Mutating a nanobody against an alphaproteobacterial ferredoxin-type protein

The starting design was a nanobody modelled against a 2Fe-2S ferredoxin-type domain-containing protein from Alphaproteobacteria, possibly just one domain of it. All structures and binding effects here were computed, and none was measured.

Target: MVWIEFVTPSGDVRRVEASEGESLMQAAVRHQVEGIEAACGGSMSCGTCHAWISEPWSAALPQPEEGERSILDFGVHIRPQSRLTCQIQVSAALDGARIEVPPSQS

Starting nanobody: QVQLQESGGGLVQAGGSLRLSCAASGSSFEIVASGWYRQAPGKQRELVAAINSLGFTIYANSVKGRFTISRDNAANTVYLQMNSLKPEDTAVYYCNVFVRRGYSLTTEYWGQGTQVTVSS

The predicted pose of the binder on its target:
């Protein structure tokens, strides 16, 4: 069992229970986290599952692959810690992670 | 409320060792994640090492193999063992913790910093 804290655009924090093996996007959508649109359902064609992964958890993740990086390059509110949450599997390394949802996806 | 007490800094010769401690005190809390950051004069603060409640660790490349982060859950204390110290390790080191109480959301706390000076 992994606990994730999503910080919504309004400033509210949503603590969700996530299962190892599901994506961060799946956990966010299942708990109706504000601001994660997931328009393409995680197919990595839209970029609407974008979030900022807070330190130190961002340092525990593999670097984004070229496909993810390409989509992020055309996104809005991009920061060094920007990731597509559909590409991040929940794991023990992410227990307690703080995930910030940008003000908009587009 | 949580209070952080940092200790273990000081002056050491190159090649020496120091052990930094960060003790969190207060009632009814759990440290979810913690780490050590450092900031040298004129440079940005950087992550040195981090550890979460499950024991997963992260290290900056510059310190891998020389530094070890650990935690003692019973003492609510996070340690940074620094071996084979170099002059470029000279910085103010800051403890950072994320604390949770029951169903409360996590709260981030920072220590006041401890000076580490490595002489050649």
């Amino acid at each position: 069992m992994v606990w994730i804290e999503f910080v919504t655009p309004s400033g509210d924090v949503r603590r969700v229970e996530a299962s190892e093996g599901e994506s961060l996007m799946q956990a966010a959508v299942r708990h109706q986290v504000e601001g994660i649109e997931a328009a393409c359902g995680g197919s990595m064609s839209c970029g609407t599952c974008h979030a900022w992964i807070s330190e130190p958890w961002s340092a525990a993740l593999p670097q984004p692959e070229e496909g993810e990086r390409s989509i992020l390059d055309f996104g809005v509110h991009i920061r060094p810690q920007s990731r597509l949450t559909c590409q991040i599997q929940v794991s023990a390394a992410l227990d307690g992670a703080r995930i910030e949802v940008p003000p908009s996806q587009s | 409320q949580v209070q952080l007490q940092e200790s273990g800094g000081g002056l050491v010769q190159a090649g020496g060792s120091l052990r930094l401690s960060c003790a969190a005190s207060g009632s009814s809390f759990e440290i979810v994640a913690s780490g050590w950051y450092r900031q040298a004069p004129g440079k940005q603060r950087e992550l040195v090492a981090a550890i979460n409640s499950l024991g997963f660790t992260i290290y900056a490349n510059s310190v891998k193999g020389r530094f070890t982060i650990s935690r003692d859950n019973a003492a609510n204390t996070v340690y940074l063992q620094m071996n084979s110290l170099k002059p470029e390790d000279t910085a103010v080191y800051y403890c950072n913790v994320f604390v949770r109480r029951g169903y409360s959301l996590t709260t981030e706390y920072w220590g006041q910093g401890t000076q580490v000076t490595v002489s050649s």

Numbering runs sequentially along each chain, without an antibody scheme. The nanobody's CDR2 lay across the target's short helices: Asn52 hydrogen-bonded to the backbone of target Ala92, Ser53 bonded to nearby Asp95, and Leu54, Phe56 and Ile58 covered a patch of alanines. Binder Leu47 and Ala50 met target Pro56, binder Ala33 and Phe98 met Trp57, and binder Val32 rested on Gly96. CDR3 reached the target's strands, with Thr106 bonding to Glu5 and Arg98, Leu105 against Val13, and Arg100 close to the similarly charged Arg15.

Each trial mutated the running best, initially this design, and was compared with it.

Trial 1. Changing asparagine 52 to serine, leucine 54 to phenylalanine and threonine 106 to valine gave a much poorer predicted binder. It could not be placed reliably on the target, so its contacts were unknown. Serine may have been too short to reach the backbone of target Ala92, and valine lacks the hydroxyl that had bonded to target Glu5 and Arg98.

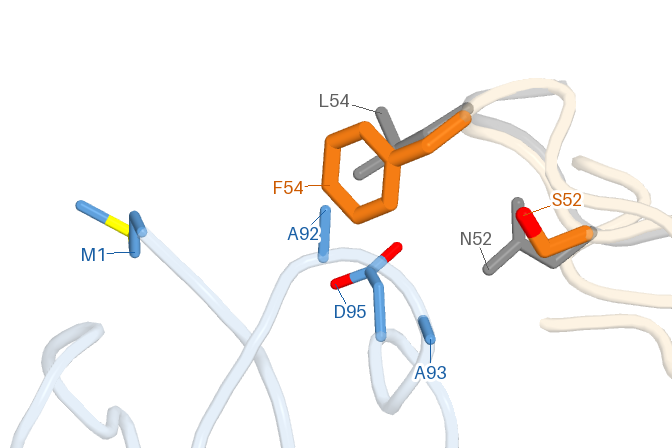
Asparagine 52 to serine and leucine 54 to phenylalanine, laid onto the earlier pose near target Ala92 and Asp95, with old side chains gray, new ones orange and target residues blue. The close-ups each come from a single predicted structure, whose polar contacts are dashed; the text counts only contacts that most of the models share.

Trial 2. Alanine 50 to glycine, leucine 54 to lysine and phenylalanine 56 to aspartate were together predicted to be very harmful. No dependable pose emerged. The original side chains had touched target Pro56, Ala92 and Ala93, so removing a methyl group and adding charges plausibly spoiled a nonpolar contact surface.

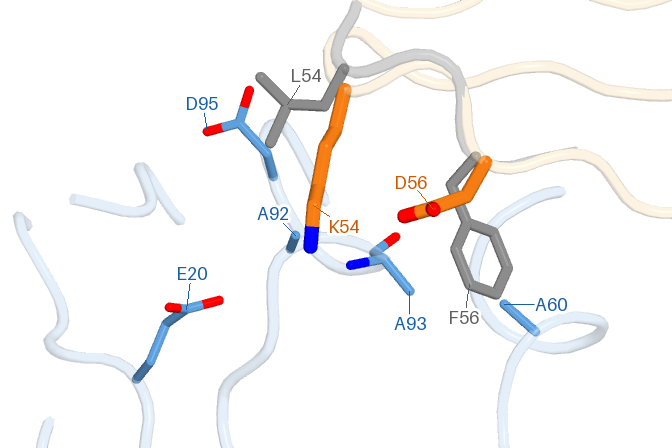
Phenylalanine 56 to aspartate and leucine 54 to lysine, overlaid on the earlier pose beside target Ala92, Ala93 and Asp95.

Trial 3. With serine 53 to aspartate, leucine 54 to phenylalanine and arginine 100 to lysine, predicted affinity decreased sharply. The binding position became uncertain. Ser53 had hydrogen-bonded to target Asp95, which an aspartate might instead repel, while lysine kept the positive charge near target Arg15.

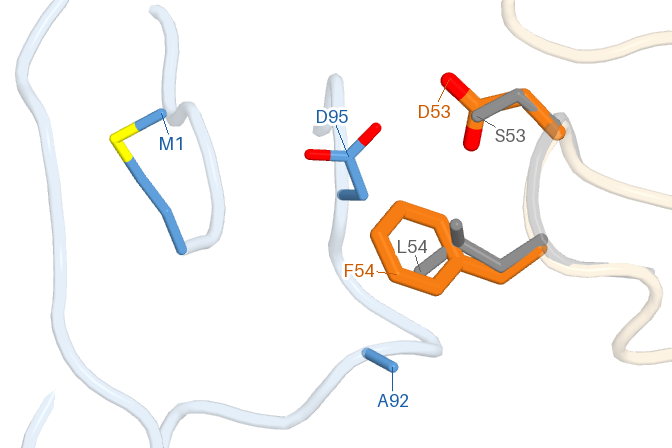
Leucine 54 to phenylalanine and serine 53 to aspartate near target Ala92 and Asp95.

Trial 4. A variant carrying valine 32 to leucine, alanine 50 to glycine and threonine 107 to isoleucine was predicted to bind far more weakly. Its placement was unresolved. Val32 and Ala50 had fitted against target Gly96 and Pro56, whereas Thr107 only grazed target Arg98. Crowding at 32 or a gap at 50 could have been responsible.

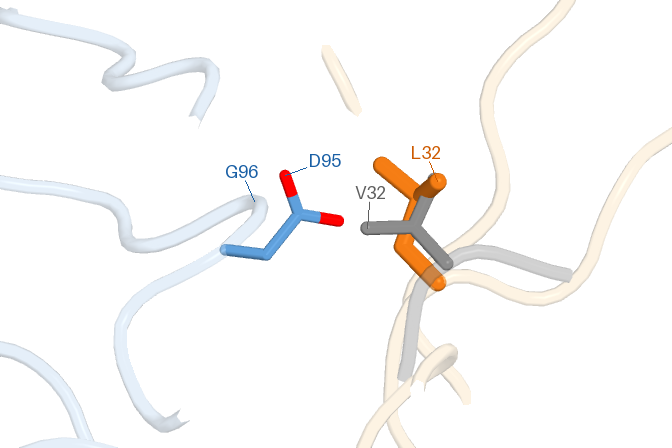
Valine 32 to leucine beside target Asp95 and Gly96.

Trial 5. Phenylalanine 98 to tyrosine, arginine 100 to lysine and serine 104 to isoleucine were computed to be strongly unfavorable. No trustworthy complex was obtained. Phe98 had leaned on target Trp57, and the other residues were near target Arg15. Tyrosine's hydroxyl might have been buried without a partner, but the combination left the cause open.

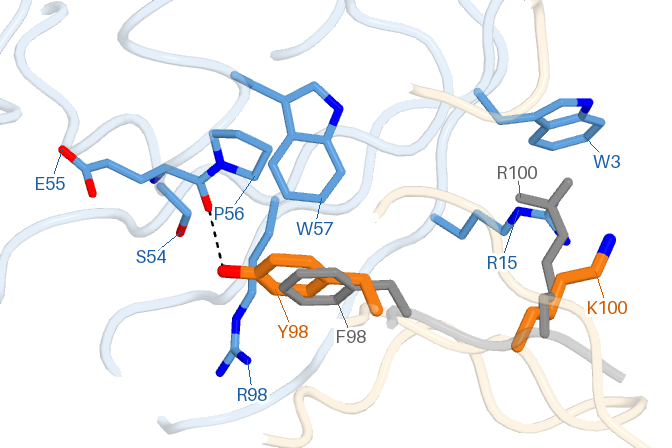
Phenylalanine 98 to tyrosine and arginine 100 to lysine, with target Trp57, Arg98 and Arg15.

Trial 6. Valine 32 to glutamine, on its own, decreased predicted affinity. The variant had no reliable pose. Valine had sat against target Gly96, where the surface is essentially backbone. Since leucine here had also appeared in a losing variant, I inferred that room for a longer side chain was limited.

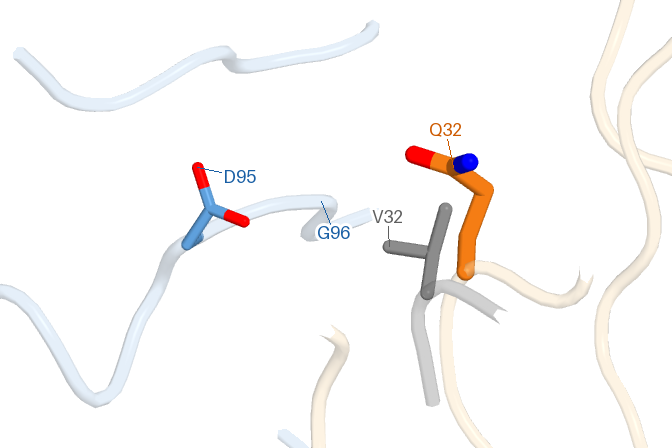
Valine 32 to glutamine next to target Asp95 and Gly96.

Trial 7. Serine 53 to lysine, leucine 54 to valine and phenylalanine 56 to histidine made a poorer predicted binder. Its orientation could not be established. Lysine might in principle have paired with target Asp95, but it is much longer than the serine that bonded there. Valine and histidine also offered less nonpolar surface to target Ala92 and Ala93.

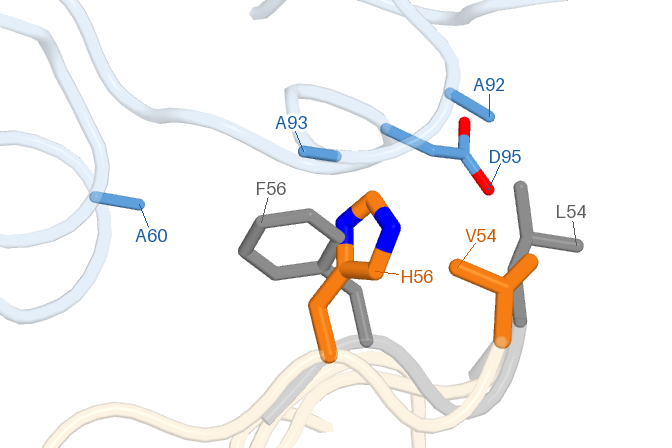
Leucine 54 to valine and phenylalanine 56 to histidine near target Ala92, Ala93 and Asp95.

Trial 8. The combination of phenylalanine 98 to isoleucine, tyrosine 103 to arginine and serine 104 to proline was predicted to be severely harmful. There was no credible pose to inspect. The aromatic ring against target Trp57 was gone, and positions that had brushed target Arg15 now held a like charge and a backbone-restricting proline. Any of these could have mattered.

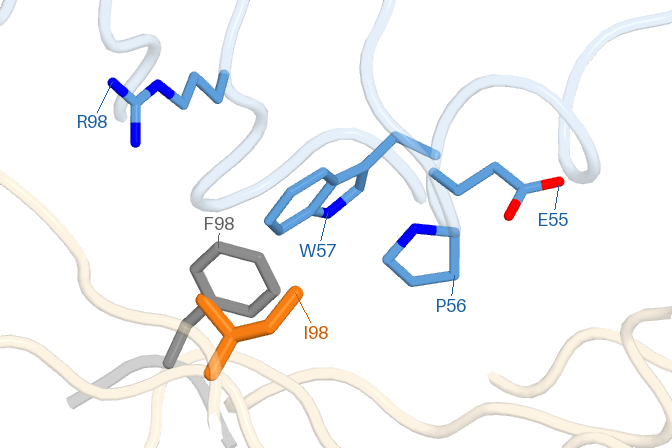
Phenylalanine 98 to isoleucine beside target Pro56, Trp57 and Arg98.

Trial 9. Phenylalanine 98 to tryptophan increased predicted affinity. The larger ring kept the contact with target Trp57, reached target Ser54 and Arg98, and hydrogen-bonded to the backbone of target Glu55. Binder Ser104 gained a backbone bond to Arg15 and Leu105 reached Arg98, although Thr106 lost its packing against Glu5. The indole's broad face and NH donor probably suited this partly polar site. This variant became the running best.

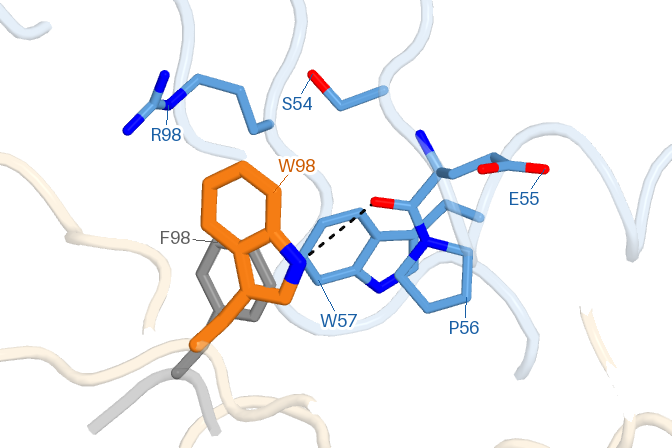
Phenylalanine 98 to tryptophan among target Ser54, Glu55, Trp57 and Arg98.

Trial 10. Alanine 33 to leucine, phenylalanine 56 to methionine and threonine 106 to methionine led to much weaker predicted binding. The complex could not be modelled with confidence. Leucine may have crowded target Trp57, while the methionines removed a ring from target Ala92 and Ala93 and a hydroxyl from beside target Glu5.

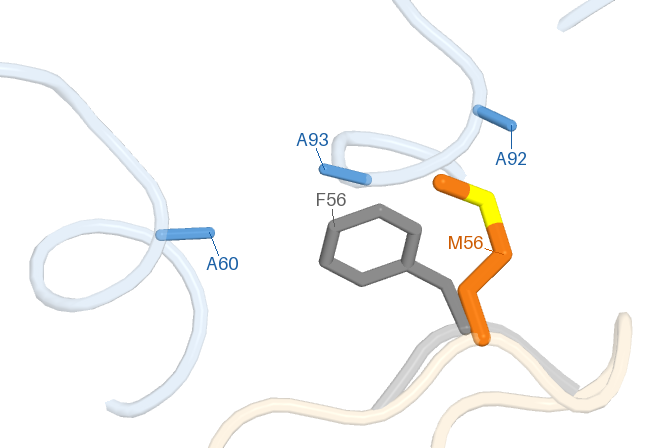
Phenylalanine 56 to methionine, superimposed on the earlier pose by target Ala60, Ala92 and Ala93.

Trial 11. Phenylalanine 56 to tyrosine, leucine 105 to proline and threonine 106 to serine were jointly computed to be favorable. Tyr56 kept target Ala93 but lost Ala92, and Pro105 kept target Val13 but lost Arg98. Ser106 bonded to target Glu5 and Arg98 through both backbone and side chain, more fully than threonine had in the running best. Proline may have steadied the loop for this pairing, though no mutation could be credited alone. All three were carried forward.

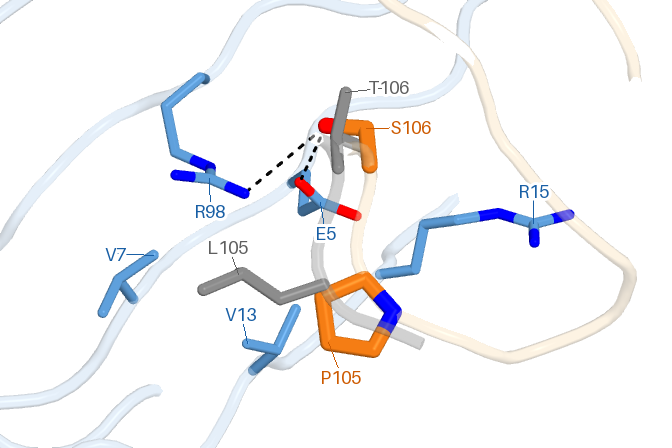
Leucine 105 to proline and threonine 106 to serine against target Glu5, Val13 and Arg98.

Trial 12. Leucine 54 to glycine, tyrosine 56 to phenylalanine and arginine 100 to tyrosine left predicted affinity about unchanged. Gly54 lost target Ala92 and scarcely reached Asp95, Phe56 stayed on Ala93, and Tyr100 lay against Arg15 without a like charge. Elsewhere, binder Val32 left Gly96, while Tyr37 met Glu55, Ile58 met Pro56 and Ser104 bonded to Glu5. Gains and losses may have cancelled, and the running best was kept.

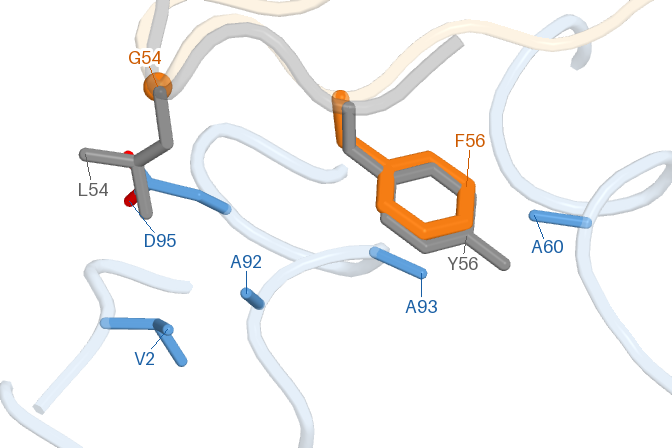
Tyrosine 56 to phenylalanine and leucine 54 to glycine near target Ala92, Ala93 and Asp95.

Trial 13. Arginine 100 to histidine, tyrosine 103 to valine and proline 105 to alanine were predicted to be harmless, with no clear gain. His100 hydrogen-bonded to target Arg15, Val103 grazed target Val13, and Ala105 preserved proline's contact with that valine. Binder Trp98 also regained a contact with target Ser54. Again, removing the like charge brought no net benefit, suggesting that it cost little. These mutations were not retained.

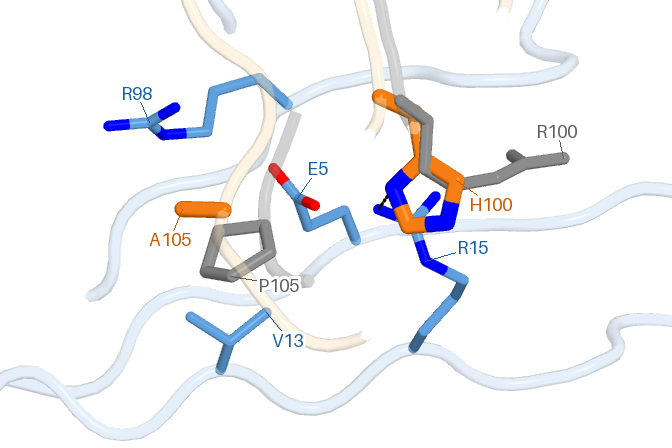
Proline 105 to alanine and arginine 100 to histidine beside target Val13 and Arg15.

Trial 14. After isoleucine 58 to leucine, glycine 102 to serine and serine 106 to arginine, predicted affinity decreased steeply. No convincing arrangement was found. Ile58 had covered target Ala59 and Ala60, and Gly102 had lain at the fringe near Arg15. A bulky, positive residue at 106 may have disrupted the bonds to target Glu5 and Arg98.

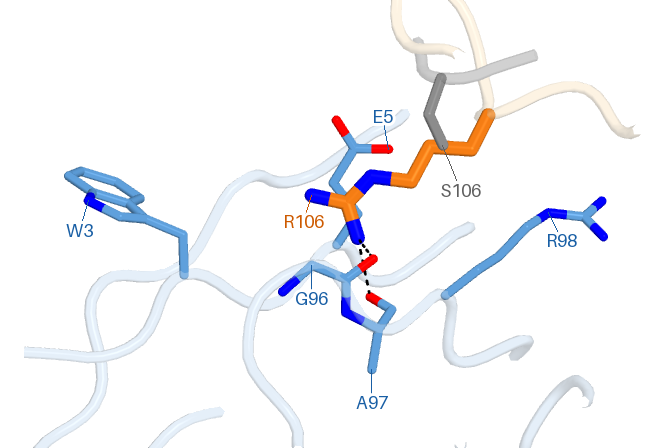
Serine 106 to arginine near target Glu5 and Arg98.

Trial 15. Glycine 55 to aspartate, valine 99 to threonine and tyrosine 103 to glutamate produced a better predicted binder. None of the new side chains touched the target consistently, and only Tyr103 had previously brushed it, at Arg15. The contacts therefore did not explain the gain. Longer-range attraction to Arg15 or a change in loop shape was possible. This variant became the running best.

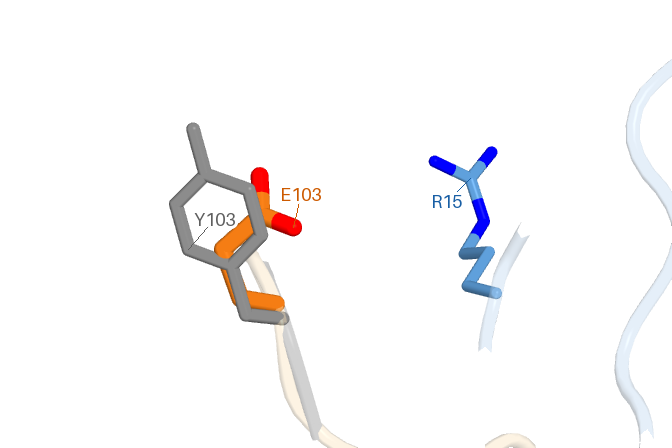
Tyrosine 103 to glutamate, shown with target Arg15.

Trial 16. Alanine 33 to leucine, serine 53 to tyrosine and arginine 100 to glutamine were computed to be highly unfavorable. The pose was indeterminate, leaving glutamine's relation to target Arg15 unknown. Small residues against target Trp57 and Asp95 had been replaced by large ones, so crowding was a reasonable guess, consistent with Leu33 in trial 10.

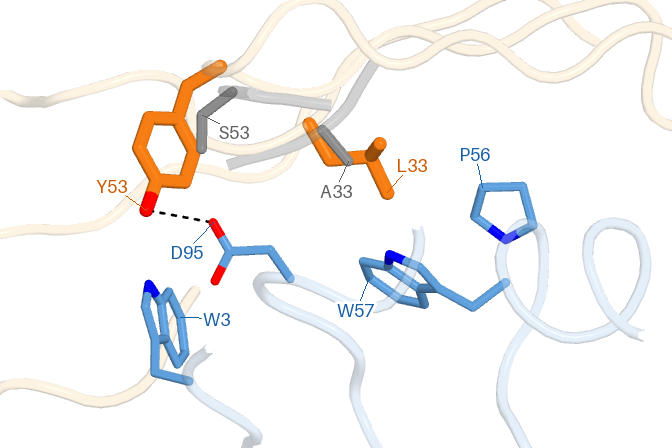
Serine 53 to tyrosine and alanine 33 to leucine by target Asp95 and Trp57.

Trial 17. The single mutation asparagine 52 to phenylalanine was predicted to be harmful. The ring contacted target Pro56, Trp57 and Ala60, but the hydrogen bond to the Ala92 backbone disappeared. Binder Leu47 lost Pro56 and Leu54 lost Ala92 and Asp95, although Ser53 settled against Asp95. The new packing apparently did not repay the lost bond and neighboring contacts.

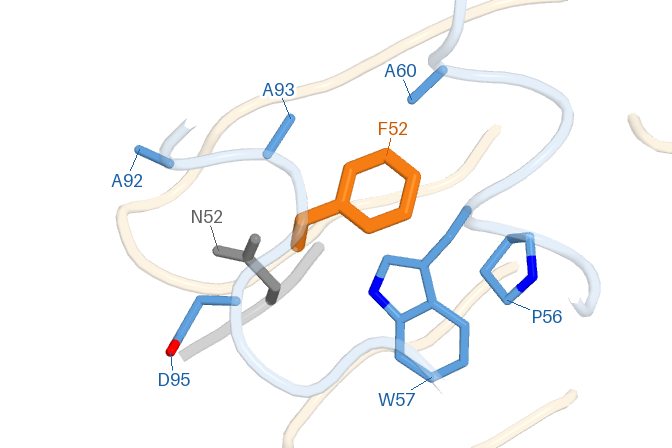
Asparagine 52 to phenylalanine among target Pro56, Trp57, Ala60 and Ala92.

Trial 18. With serine 53 to asparagine, proline 105 to leucine and serine 106 to histidine, the nanobody was predicted to bind more weakly. Asn53 lost the hydrogen bond to target Asp95, while Leu105 still touched Val13. His106 kept the backbone bonds to target Glu5 and Arg98 and added bonds to Glu5 and the Gly96 backbone. The loss at 53, or the flexibility restored at 105, may have outweighed those additions.

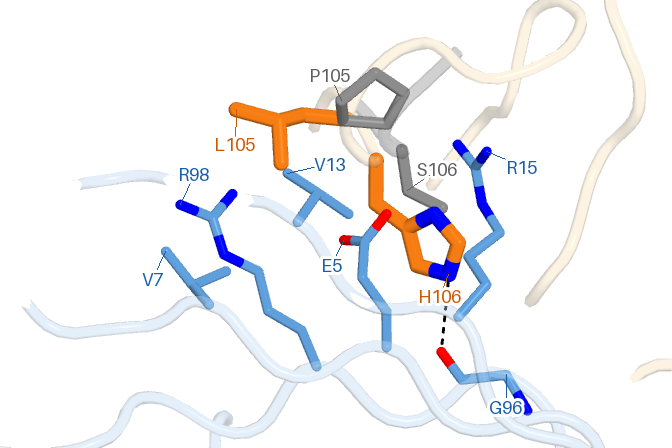
Serine 106 to histidine and proline 105 to leucine, with target Glu5, Val13, Gly96 and Arg98.

Trial 19. Asparagine 52 to aspartate, tyrosine 56 to asparagine and isoleucine 58 to valine gave a far poorer predicted binder. Val58 still covered target Ala59 and Ala60, but Asp52 and Asn56 only skimmed Ala93, and the bond to Ala92 was gone. Binder Ser53 and Leu54 lost Asp95, and Ala33 took over from Leu47 at Pro56. CDR2 seemed to have loosened, perhaps because aspartate lacks asparagine's donor group and the ring at 56 was missing.

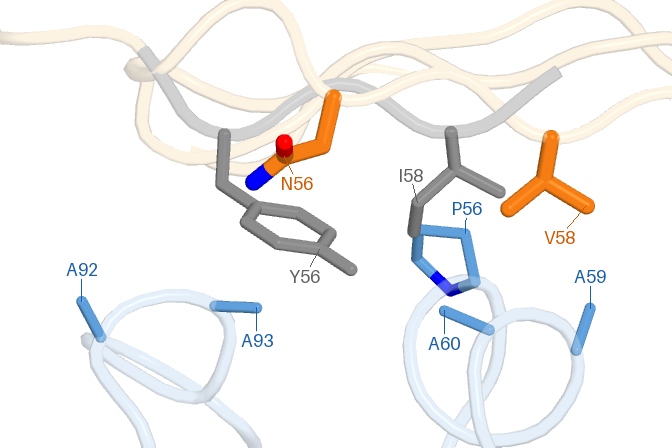
Isoleucine 58 to valine and tyrosine 56 to asparagine near target Ala59, Ala60 and Ala93.

The overall best came from trial 15 and included the mutations of trials 9 and 11. It had a confidently modelled interface and was predicted to bind far more tightly than the start.

Final nanobody: QVQLQESGGGLVQAGGSLRLSCAASGSSFEIVASGWYRQAPGKQRELVAAINSLDYTIYANSVKGRFTISRDNAANTVYLQMNSLKPEDTAVYYCNVWTRRGESPSTEYWGQGTQVTVSS

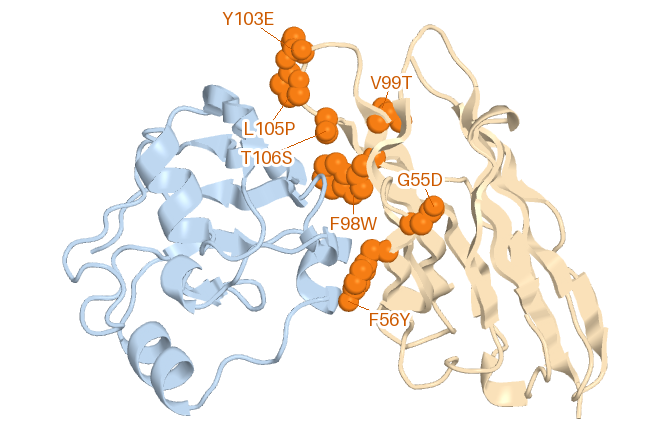
The final complex, with the target pale blue, the binder pale orange and side chains that differ from the start as orange spheres.

For this target, the predictions favored tryptophan at binder position 98, against target Trp57 and Arg98, which was the only gain traced to a single mutation. They also favored compact Val32 over Gly96 and a donor at 52, asparagine, for the Ala92 backbone. Evidence from combined mutations pointed to Ser53 for Asp95, an aromatic ring at 56 and a branched nonpolar residue at 58 over the alanine patch, and small Ala33 and Ala50 by Trp57 and Pro56.

Along the target's strands, the predictions favored proline or alanine at binder 105 against Val13, and serine at 106 with its backbone bonded to Glu5 and Arg98. Positions 54, 100 and 103 accepted some variety, and the peripheral trio of Asp55, Thr99 and Glu103 was predicted to be helpful as a group. The changes to avoid, as far as these predictions went, were enlarging 32, 33 or 53, putting charged or small polar residues at 56, and giving up CDR2's hydrogen bonds in exchange for extra bulk.